# Mutating a nanobody against YoeB, variant by variant

The target is the putative bacterial mRNA interferase YoeB.

Target sequence: MMIETDKESEEYTFEYTKKYASDIVLHKKSGQKKLLDKIASFLEELSQHPITGTGQVEPLKGYSERNVYSRRIDKKHRLIYEVFEDKKRVALLSAYGHYDE

Starting nanobody, numbered sequentially along the chain rather than by an antibody scheme: QVQLVESGGGSVQAGGSLRLSCAASGQLLNLMSVGWFRQAPGKEREGVAALLVINGRTYYADSVKGRFTVSLDNAKNTVYLQMNSLKPEDTALYYCAAGHSVRARRIRPSTFDYWGQGTQVTVSA

In silico complex, binder last:
């Protein structure tokens, strides 16, 4: 029987940085509803499969040995995050701006 | 650590309205979900409403859709539950909850890490 297939053991937990938190406040103050919806969909994916999914997932090389990735929010903004597979944790580093164009 | 304190409970006749408030000691913007649960005597605790902090998306139990509204005031760091068209079946101890999971659609207790002590709502016929 195909039963409820949601397995809580697969869920990643989040750590928040001050930079990420302030970025979200800026987007909220700017009335960026669709942008916030895009970020929400990324967070849902990150909680289950942090290195695959939507938003043109890219590992960032400038972080040496760290597992840092980006996802494209829009032309101006990226979600930058770090994955700790051994702890099943995702650190949210920033959600404002774009380093490389 | 987040501490949650509910208020606004009380007694009301069927068809009436109440607004519950949940003041938080820690910054709710550092969380993923907030919500409301309720438990009537002899019943399991059930999900009532949930809200994703990032975008304000809301989810409701079928029994309360169209009558209850969950909201978050970031400036006051407070979660609200507006309850309209109350029925005797809504009588319960109502709990505020908050947590680190984004999986809020099903309004499950496992989504939430922090809980208030509850506020009583009593609806008389």
């Amino acid at each position: 029987m195909m039963i409820e297939t949601d397995k809580e053991s697969e869920e990643y937990t989040f750590e928040y940085t001050k930079k990420y938190a302030s970025d979200i406040v800026l987007h909220k103050k700017s009335g960026q509803k669709k942008l916030l919806d895009k970020i929400a969909s990324f967070l849902e994916e990150l909680s289950q499969h942090p290195i695959t999914g939507t938003g043109q997932v890219e590992p960032l090389k400038g972080y040496s040995e760290r597992n840092v990735y980006s996802r494209r929010i829009d032309k101006k903004h990226r979600l930058i995050y770090e994955v700790f597979e051994d702890k099943k944790r995702v650190a949210l580093l920033s959600a404002y701006g774009h380093y490389d164009e | 650590q987040v501490q949650l304190v509910e208020s606004g409970g009380g007694s009301v006749q069927a068809g009436g309205s109440l607004r519950l408030s949940c003041a938080a000691s820690g910054q709710l913007l550092n969380l993923m979900s907030v919500g409301w649960f309720r438990q009537a005597p002899g019943k399991e605790r059930e999900g009532v409403a949930a809200l994703l902090v990032i975008n304000g998306r809301t989810y409701y139990a079928d029994s309360v859709k169209g009558r209850f509204t969950v909201s978050l005031d970031n400036a006051k760091n407070t979660v609200y539950l507006q309850m309209n068209s109350l029925k005797p079946e809504d009588t319960a101890l109502y709990y505020c909850a908050a947590g680190h999971s984004v999986r809020a659609r099903r309004i499950r207790p496992s989504t939430f890490d922090y809980w208030g002590q509850g506020t009583q709502v009593t609806v008389s016929a």

Every structure and outcome here is a computer prediction, and binding has not been measured.

## 1. What does N55R+R105D do to the starting nanobody?

Result: The variant comes out far behind in the prediction, so the starting design remains the running best. In that design, the binder's N55 in CDR2 rests against target L36 and hydrogen bonds to target D37, while its R105 in CDR3 only grazes target E44. The variant cannot be placed reliably on the target. A long arginine may fit poorly where a short amide sat, but either mutation could be responsible.

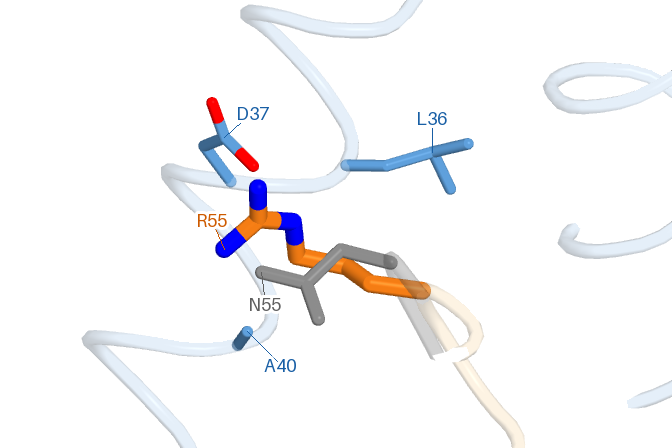
N55R beside target L36, D37 and A40, with the old side chain in gray, the new one in orange and target residues in blue. Throughout, dashed lines are the polar contacts of just the one model drawn; the text counts only contacts that most of the models share.

## 2. How does I54Y fare in CDR2?

Result: Predicted affinity falls sharply. The binder's I54 sits in a hydrophobic patch formed by the target's helical residues I24, L36, I39 and A40. With tyrosine there, no dependable binding mode emerges. The likely reading is that a patch suited to a compact aliphatic group cannot accommodate a broad ring with a polar tip.

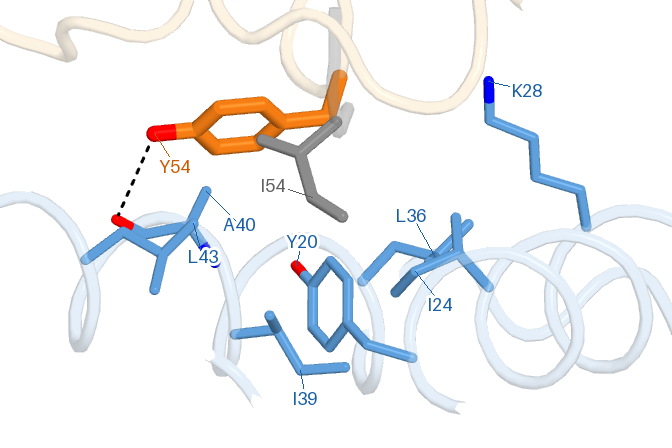
I54Y among target residues including I24, L36, I39 and A40.

## 3. What happens with L29F in CDR1?

Result: The modelled interface improves, and L29F is carried forward in the new running best. The original leucine brushes target V25, whereas the phenylalanine has no consistent partner. Elsewhere, binder R105 gains a salt bridge to target E44. The contacts at position 29 itself do not explain the gain.

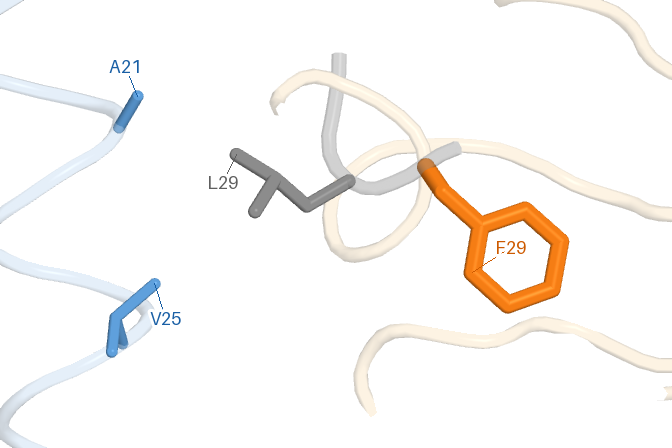
L29F with target A21 and V25.

## 4. What does H100G change in CDR3?

Result: This variant is predicted to bind much worse than the running best. Binder H100 lies against target Y16 and makes a backbone hydrogen bond to it. Glycine keeps only a faint contact there, and binder V102 loses its packing against target E44. Removing the ring takes away contact surface and probably loosens the backbone that makes the hydrogen bond.

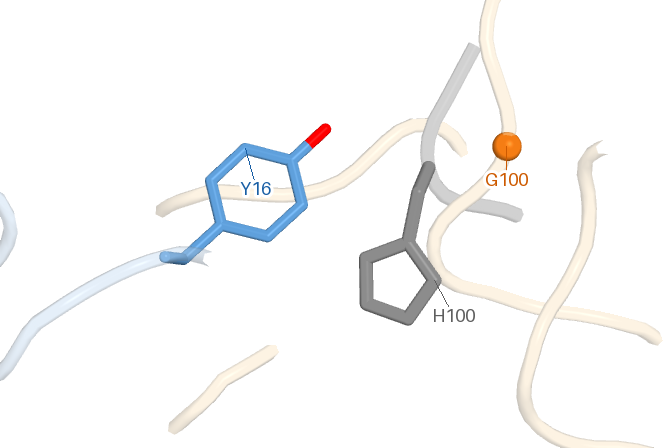
H100G next to target Y16.

## 5. Where does I54P+N55D land?

Result: It lands far behind in the prediction. In the running best, binder I54 contacts target I24 and I39, and binder N55 meets target L36 and D37. The variant has no trustworthy placement. Proline restricts the CDR2 backbone, and aspartate would bring a negative charge up to the target's acidic D37. Both are plausible problems, and this pair cannot separate them.

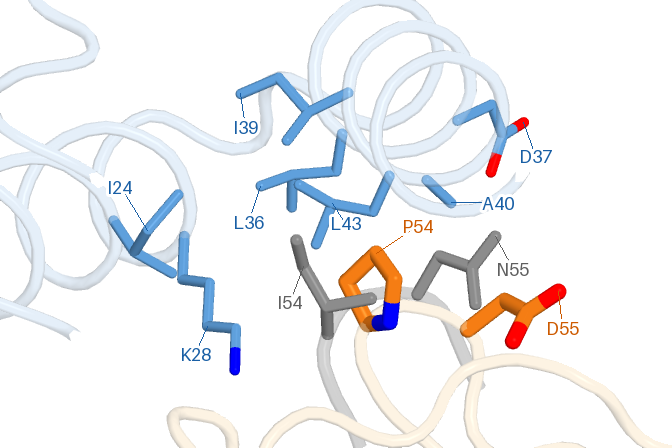
I54P+N55D with target I24, L36, D37, I39 and their neighbours.

## 6. What comes of M32G+V102P?

Result: Predicted affinity rises, and both mutations join L29F in the running best. In CDR3, valine 102 contacts target L43 and E44, while its proline replacement nestles against target F14, L43 and S47. In CDR1, M32 has no stable contact by this stage, and glycine lightly touches target Y16. Binder F29 now also settles against target I24, V25 and K28.

Proline may offer a rigid, nonpolar surface, and glycine may leave CDR1 room to move in. Because they arrive together, neither can take the credit alone.

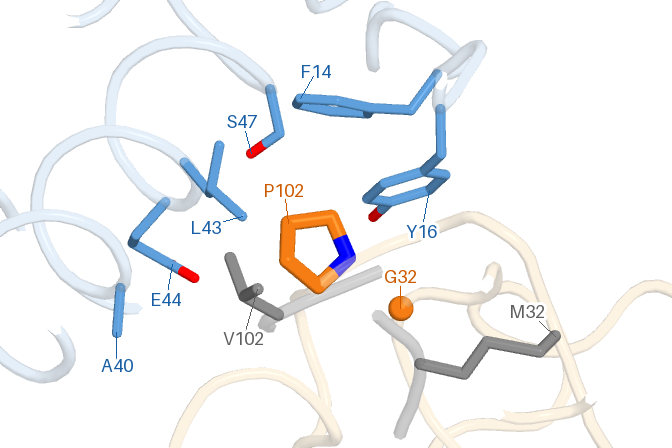
M32G+V102P with target residues including F14, Y16, L43 and S47.

## 7. How does I54P+R108S compare?

Result: The modelled interface deteriorates badly. Binder I54's close fit with target I24, L36, I39 and A40 gives way to glancing contacts from proline. In CDR3, R108 only skims target K7, and serine finds no regular partner. Binder N55 gains contact with target A40, but binder R103 loses its packing and salt bridge with target E44. Proline is the stronger suspect, given the packing it gives up, though it is not tested alone.

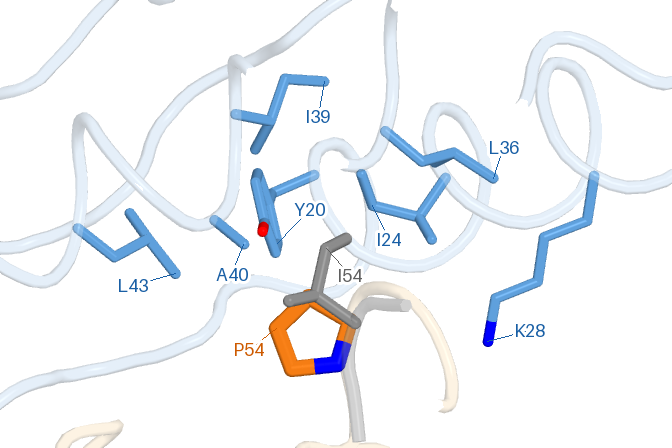
I54P amid target residues including Y20, I24, K28, L36 and L43.

## 8. What is the effect of L31I?

Result: Predicted affinity is essentially unchanged, and the running best keeps L31. This CDR1 leucine makes only marginal contact with target Y16, and isoleucine makes no lasting contact, as might be expected at the edge of an interface. Binder F29 trades target A21, I24 and V25 for target Y16 at no evident cost.

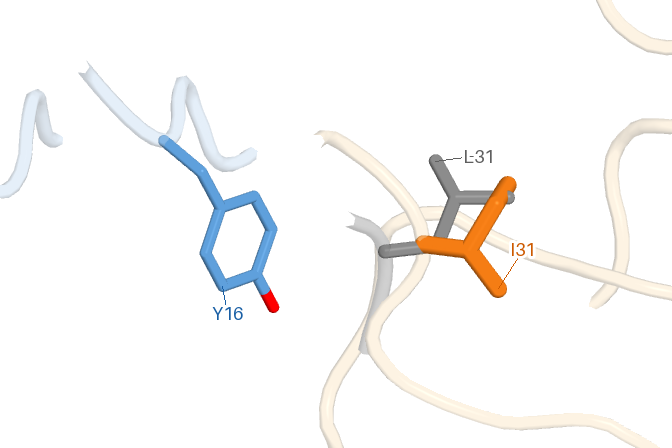
L31I near target Y16.

## 9. What does I54L+R103N do?

Result: The pair is predicted to bind worse. Leucine 54 keeps target I24, I39 and A40 but loses L36. In CDR3, R103 forms salt bridges with target E4 and E44 and lies along E44, S47 and Q48; asparagine replaces all this with a hydrogen bond to target E11. Binder F29 also loses its packing with target I24, V25 and K28. The lost salt bridges catch the eye, but this variant cannot show which loss matters.

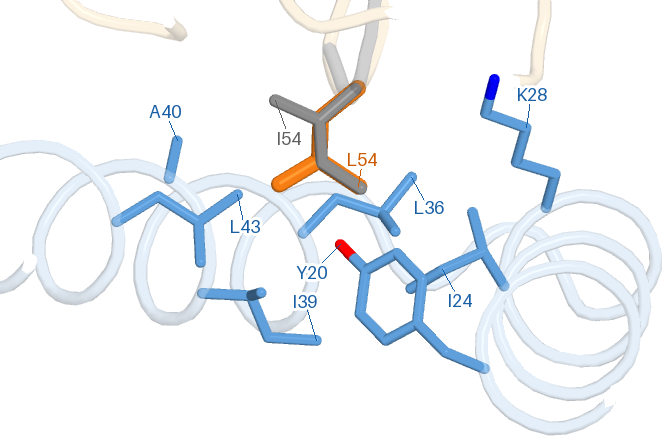
I54L with target I24, L36, I39, A40 and nearby residues.

## 10. How does G32Y+S110G turn out?

Result: Predicted affinity drops steeply. Tyrosine 32 reaches target L43, where glycine only grazed target Y16, and S110G removes a slight CDR3 contact with target E8. Binder N30 and P102 gain packing with target Y16 and E44 respectively, yet binder F29 loses its hold on target I24, V25 and K28. A bulky residue at 32 may displace CDR1, although a contribution from S110G cannot be excluded.

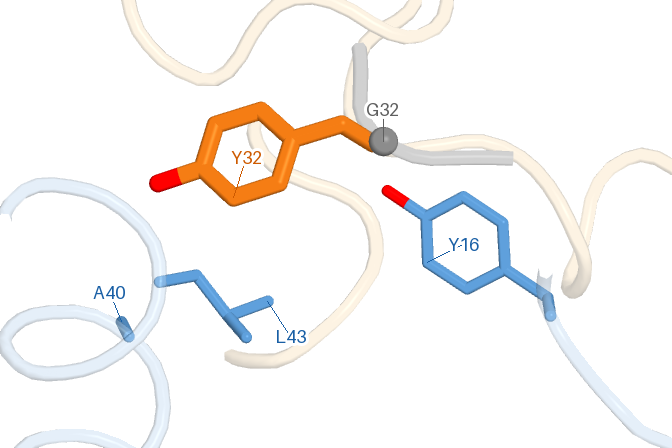
G32Y with target Y16, A40 and L43.

## 11. What happens when R103G removes a side chain?

Result: The variant comes out about level in the prediction, and R103 stays. Glycine gives up the arginine's salt bridges to target E4 and E44, along with its packing, and binder F29 loses contact with target A21 and I24. The arginine apparently adds little net benefit, perhaps because exposed charges are already well satisfied by water.

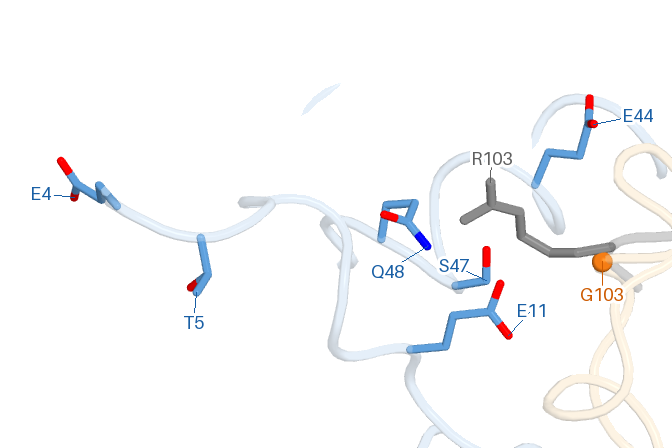
R103G with target residues including E4, E11, E44, S47 and Q48.

## 12. How does P102R fare?

Result: It is predicted to bind far worse. Binder P102 fits against target F14, L43 and S47, and with arginine in its place the nanobody finds no convincing position on the target. This largely nonpolar spot accepts valine and proline, so a long, charged side chain is probably a poor match in both size and chemistry.

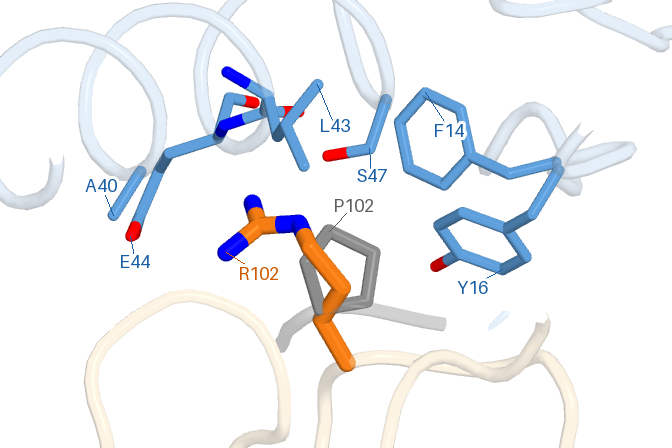
P102R alongside target F14, L43, S47 and their neighbours.

## 13. What difference does R103Q make?

Result: Predicted affinity holds steady, leaving the running best as it is. Glutamine hydrogen bonds to target S47, replacing the arginine's broader packing and its salt bridges with target E4 and E44. Together with R103G, this suggests that binder position 103 does not need a positive charge, despite the acidic target residues around it.

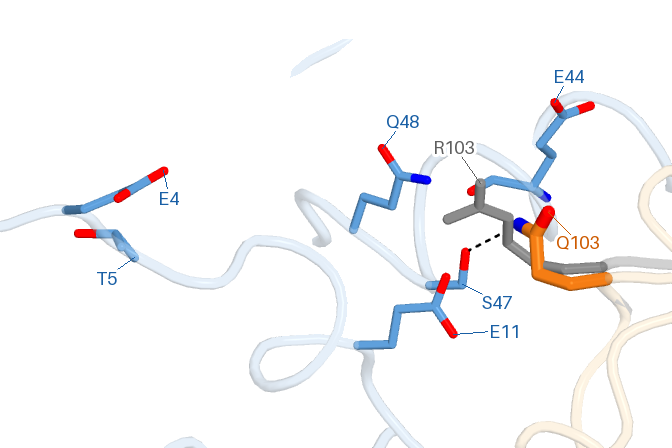
R103Q with target residues including E4, E44, S47 and Q48.

## 14. What follows from G32N?

Result: The modelled interface deteriorates. Asparagine turns glycine's light touch on target Y16 into a hydrogen bond, and binder N30 gains packing on the same tyrosine. However, binder F29 loses its packing against target I24, V25 and K28, as it does in the G32Y variant. With the mutation isolated this time, it seems that a side chain at 32 can gain local contacts at the expense of the rest of CDR1.

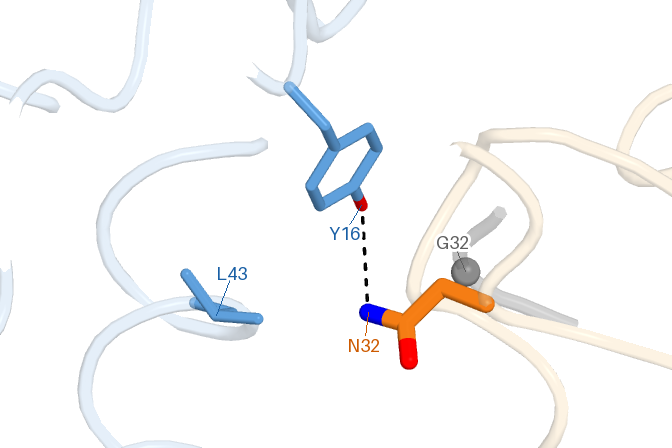
G32N beside target Y16 and L43.

## 15. What does I54L do by itself?

Result: The variant comes out behind in the prediction. Leucine retains target I24, I39 and A40 and exchanges target L36 for L43. The contacts alone do not explain the decline, but since leucine and isoleucine are the same size, branching is a plausible cause. I54L could therefore account for the setback in variant 9 without any effect from R103N.

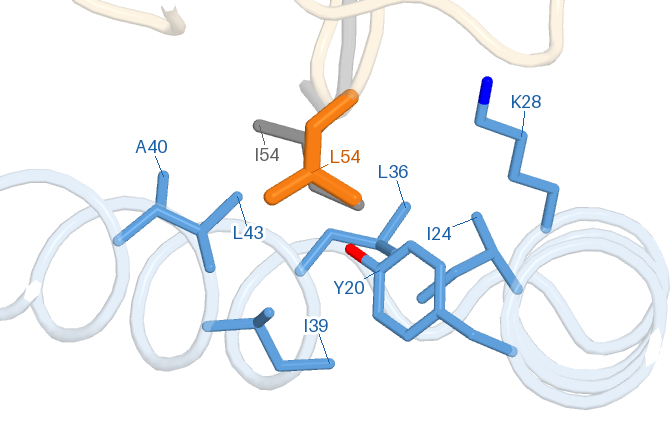
I54L surrounded by target residues including I24, L36, I39, A40 and L43.

## 16. How does I54V compare?

Result: It comes out ahead in the prediction and becomes the running best, retaining L29F, M32G and V102P. Valine contacts target I24, I39, A40 and L43, giving up isoleucine's contact with target L36. These are the same partners that leucine has, so the difference presumably lies in shape. Valine branches next to the backbone, like isoleucine, but is one carbon smaller and may sit more comfortably against the target helices.

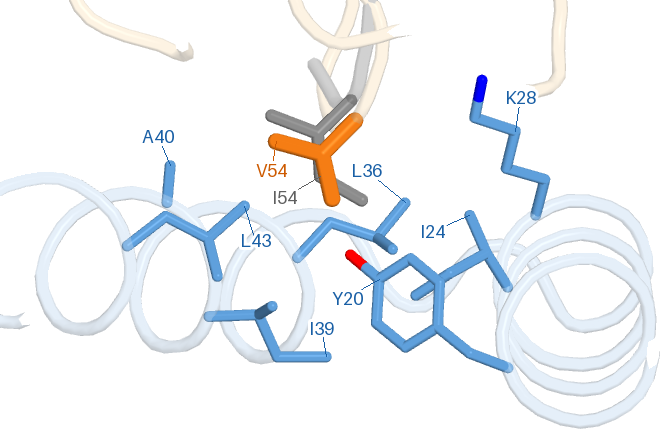
I54V with target I24, I39, A40, L43 and surrounding residues.

## 17. What happens when F29L+V54I restores two original residues?

Result: The prediction shows no appreciable change, so F29 and V54 stay. Leucine 29 only brushes target A21, V25 and K28, where phenylalanine packs closely. Isoleucine 54 keeps target I24, I39 and A40 but lacks valine's contact with L43. The contacts do not explain why undoing two earlier gains costs so little, and those gains may depend on the surrounding sequence.

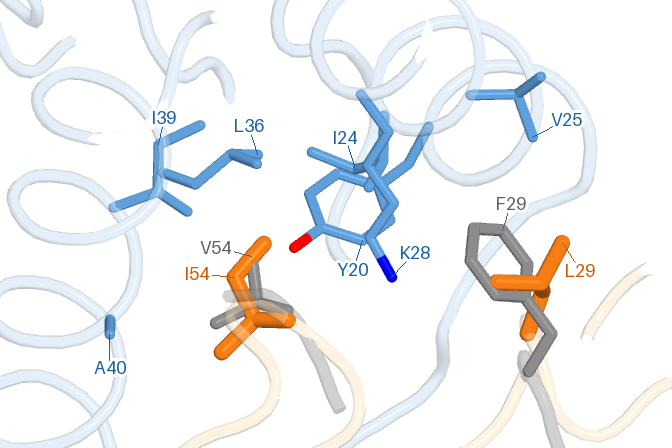
F29L+V54I with target residues including I24, V25, K28, I39 and A40.

## 18. Where does N55Y+R103I land?

Result: Predicted affinity falls a long way. In the running best, binder N55 touches target L36 and hydrogen bonds to D37, while binder R103 forms salt bridges with target E11 and E44. The variant yields no reliable complex. Since position 103 tolerates glycine and glutamine, suspicion falls on swapping the small amide at 55 for a bulky ring, though isoleucine at 103 is untested alone.

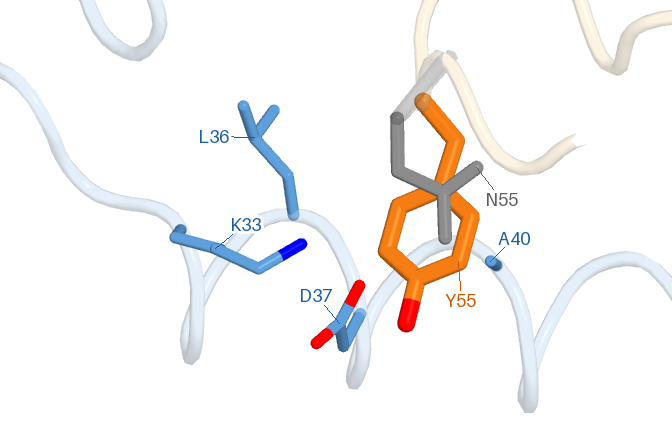
N55Y laid onto the earlier design's pose, with target K33, L36, D37 and A40.

## 19. What is the effect of V54F?

Result: The nanobody is predicted to bind far worse, and valine is kept. Binder V54 fits against target I24, I39, A40 and L43, whereas the phenylalanine variant has no well-defined binding mode. This echoes I54Y without the hydroxyl group, suggesting that aromatic bulk is enough to upset the fit.

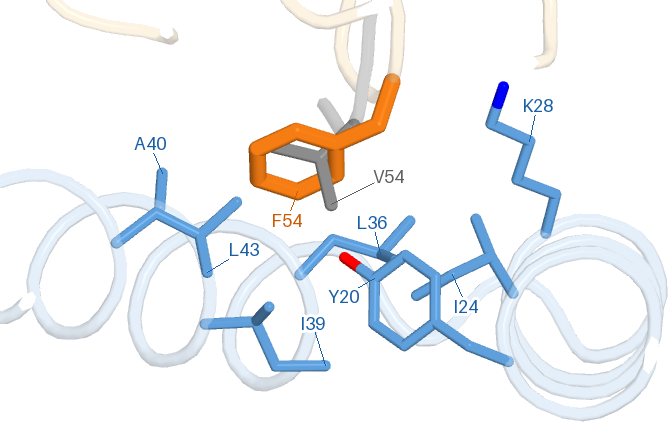
V54F among target residues including I24, I39, A40 and L43.

## The final design and what YoeB wants from a binder

The best design overall carries L29F+M32G+I54V+V102P. It comes out far ahead of the starting nanobody in the prediction, and its interface is modelled with confidence.

Final sequence: QVQLVESGGGSVQAGGSLRLSCAASGQLFNLGSVGWFRQAPGKEREGVAALLVVNGRTYYADSVKGRFTVSLDNAKNTVYLQMNSLKPEDTALYYCAAGHSPRARRIRPSTFDYWGQGTQVTVSA

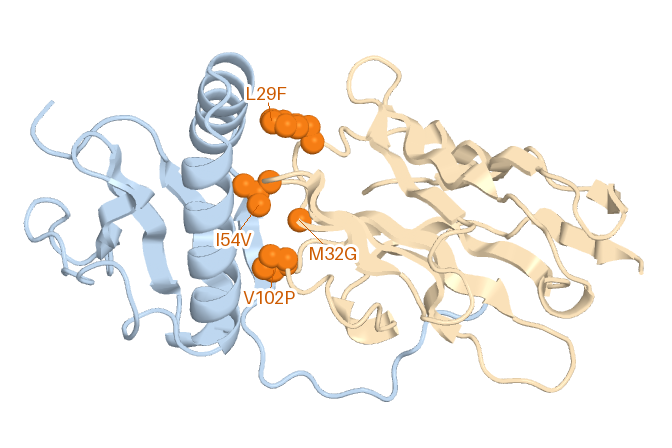
The whole final complex, with the target in pale blue, the binder in pale orange and side chains that differ from the start as orange spheres.

In CDR2, the predictions favor a compact, beta-branched hydrophobic residue at binder position 54, facing target I24, I39, A40 and L43. Valine wins the direct comparison with isoleucine, leucine does worse, and aromatic rings do far worse, as do both variants containing proline there. On either side, binder V53 makes a backbone hydrogen bond to target K28, and binder N55 meets target L36 and D37. Asparagine is the safe choice at 55: every variant replacing it falls far behind, though each also carries another mutation.

In CDR3, the predictions favor keeping H100, which hydrogen bonds to the backbone of target F14 and has a backbone hydrogen bond with target Y16. Position 102 suits a small nonpolar residue such as proline against target F14 and L43. Glycine at 100 and arginine at 102 are best avoided. Binder R103 looks well connected, yet glycine or glutamine serves about as well.

In CDR1, the predictions favor glycine at 32 over asparagine and probably tyrosine. Binder F29 lies against target A21, V25 and K28, although its advantage over leucine appears to depend on context. Across the interface, the modelled target rewards a close fit of modestly sized nonpolar side chains more consistently than extra bulk or extra polar contacts.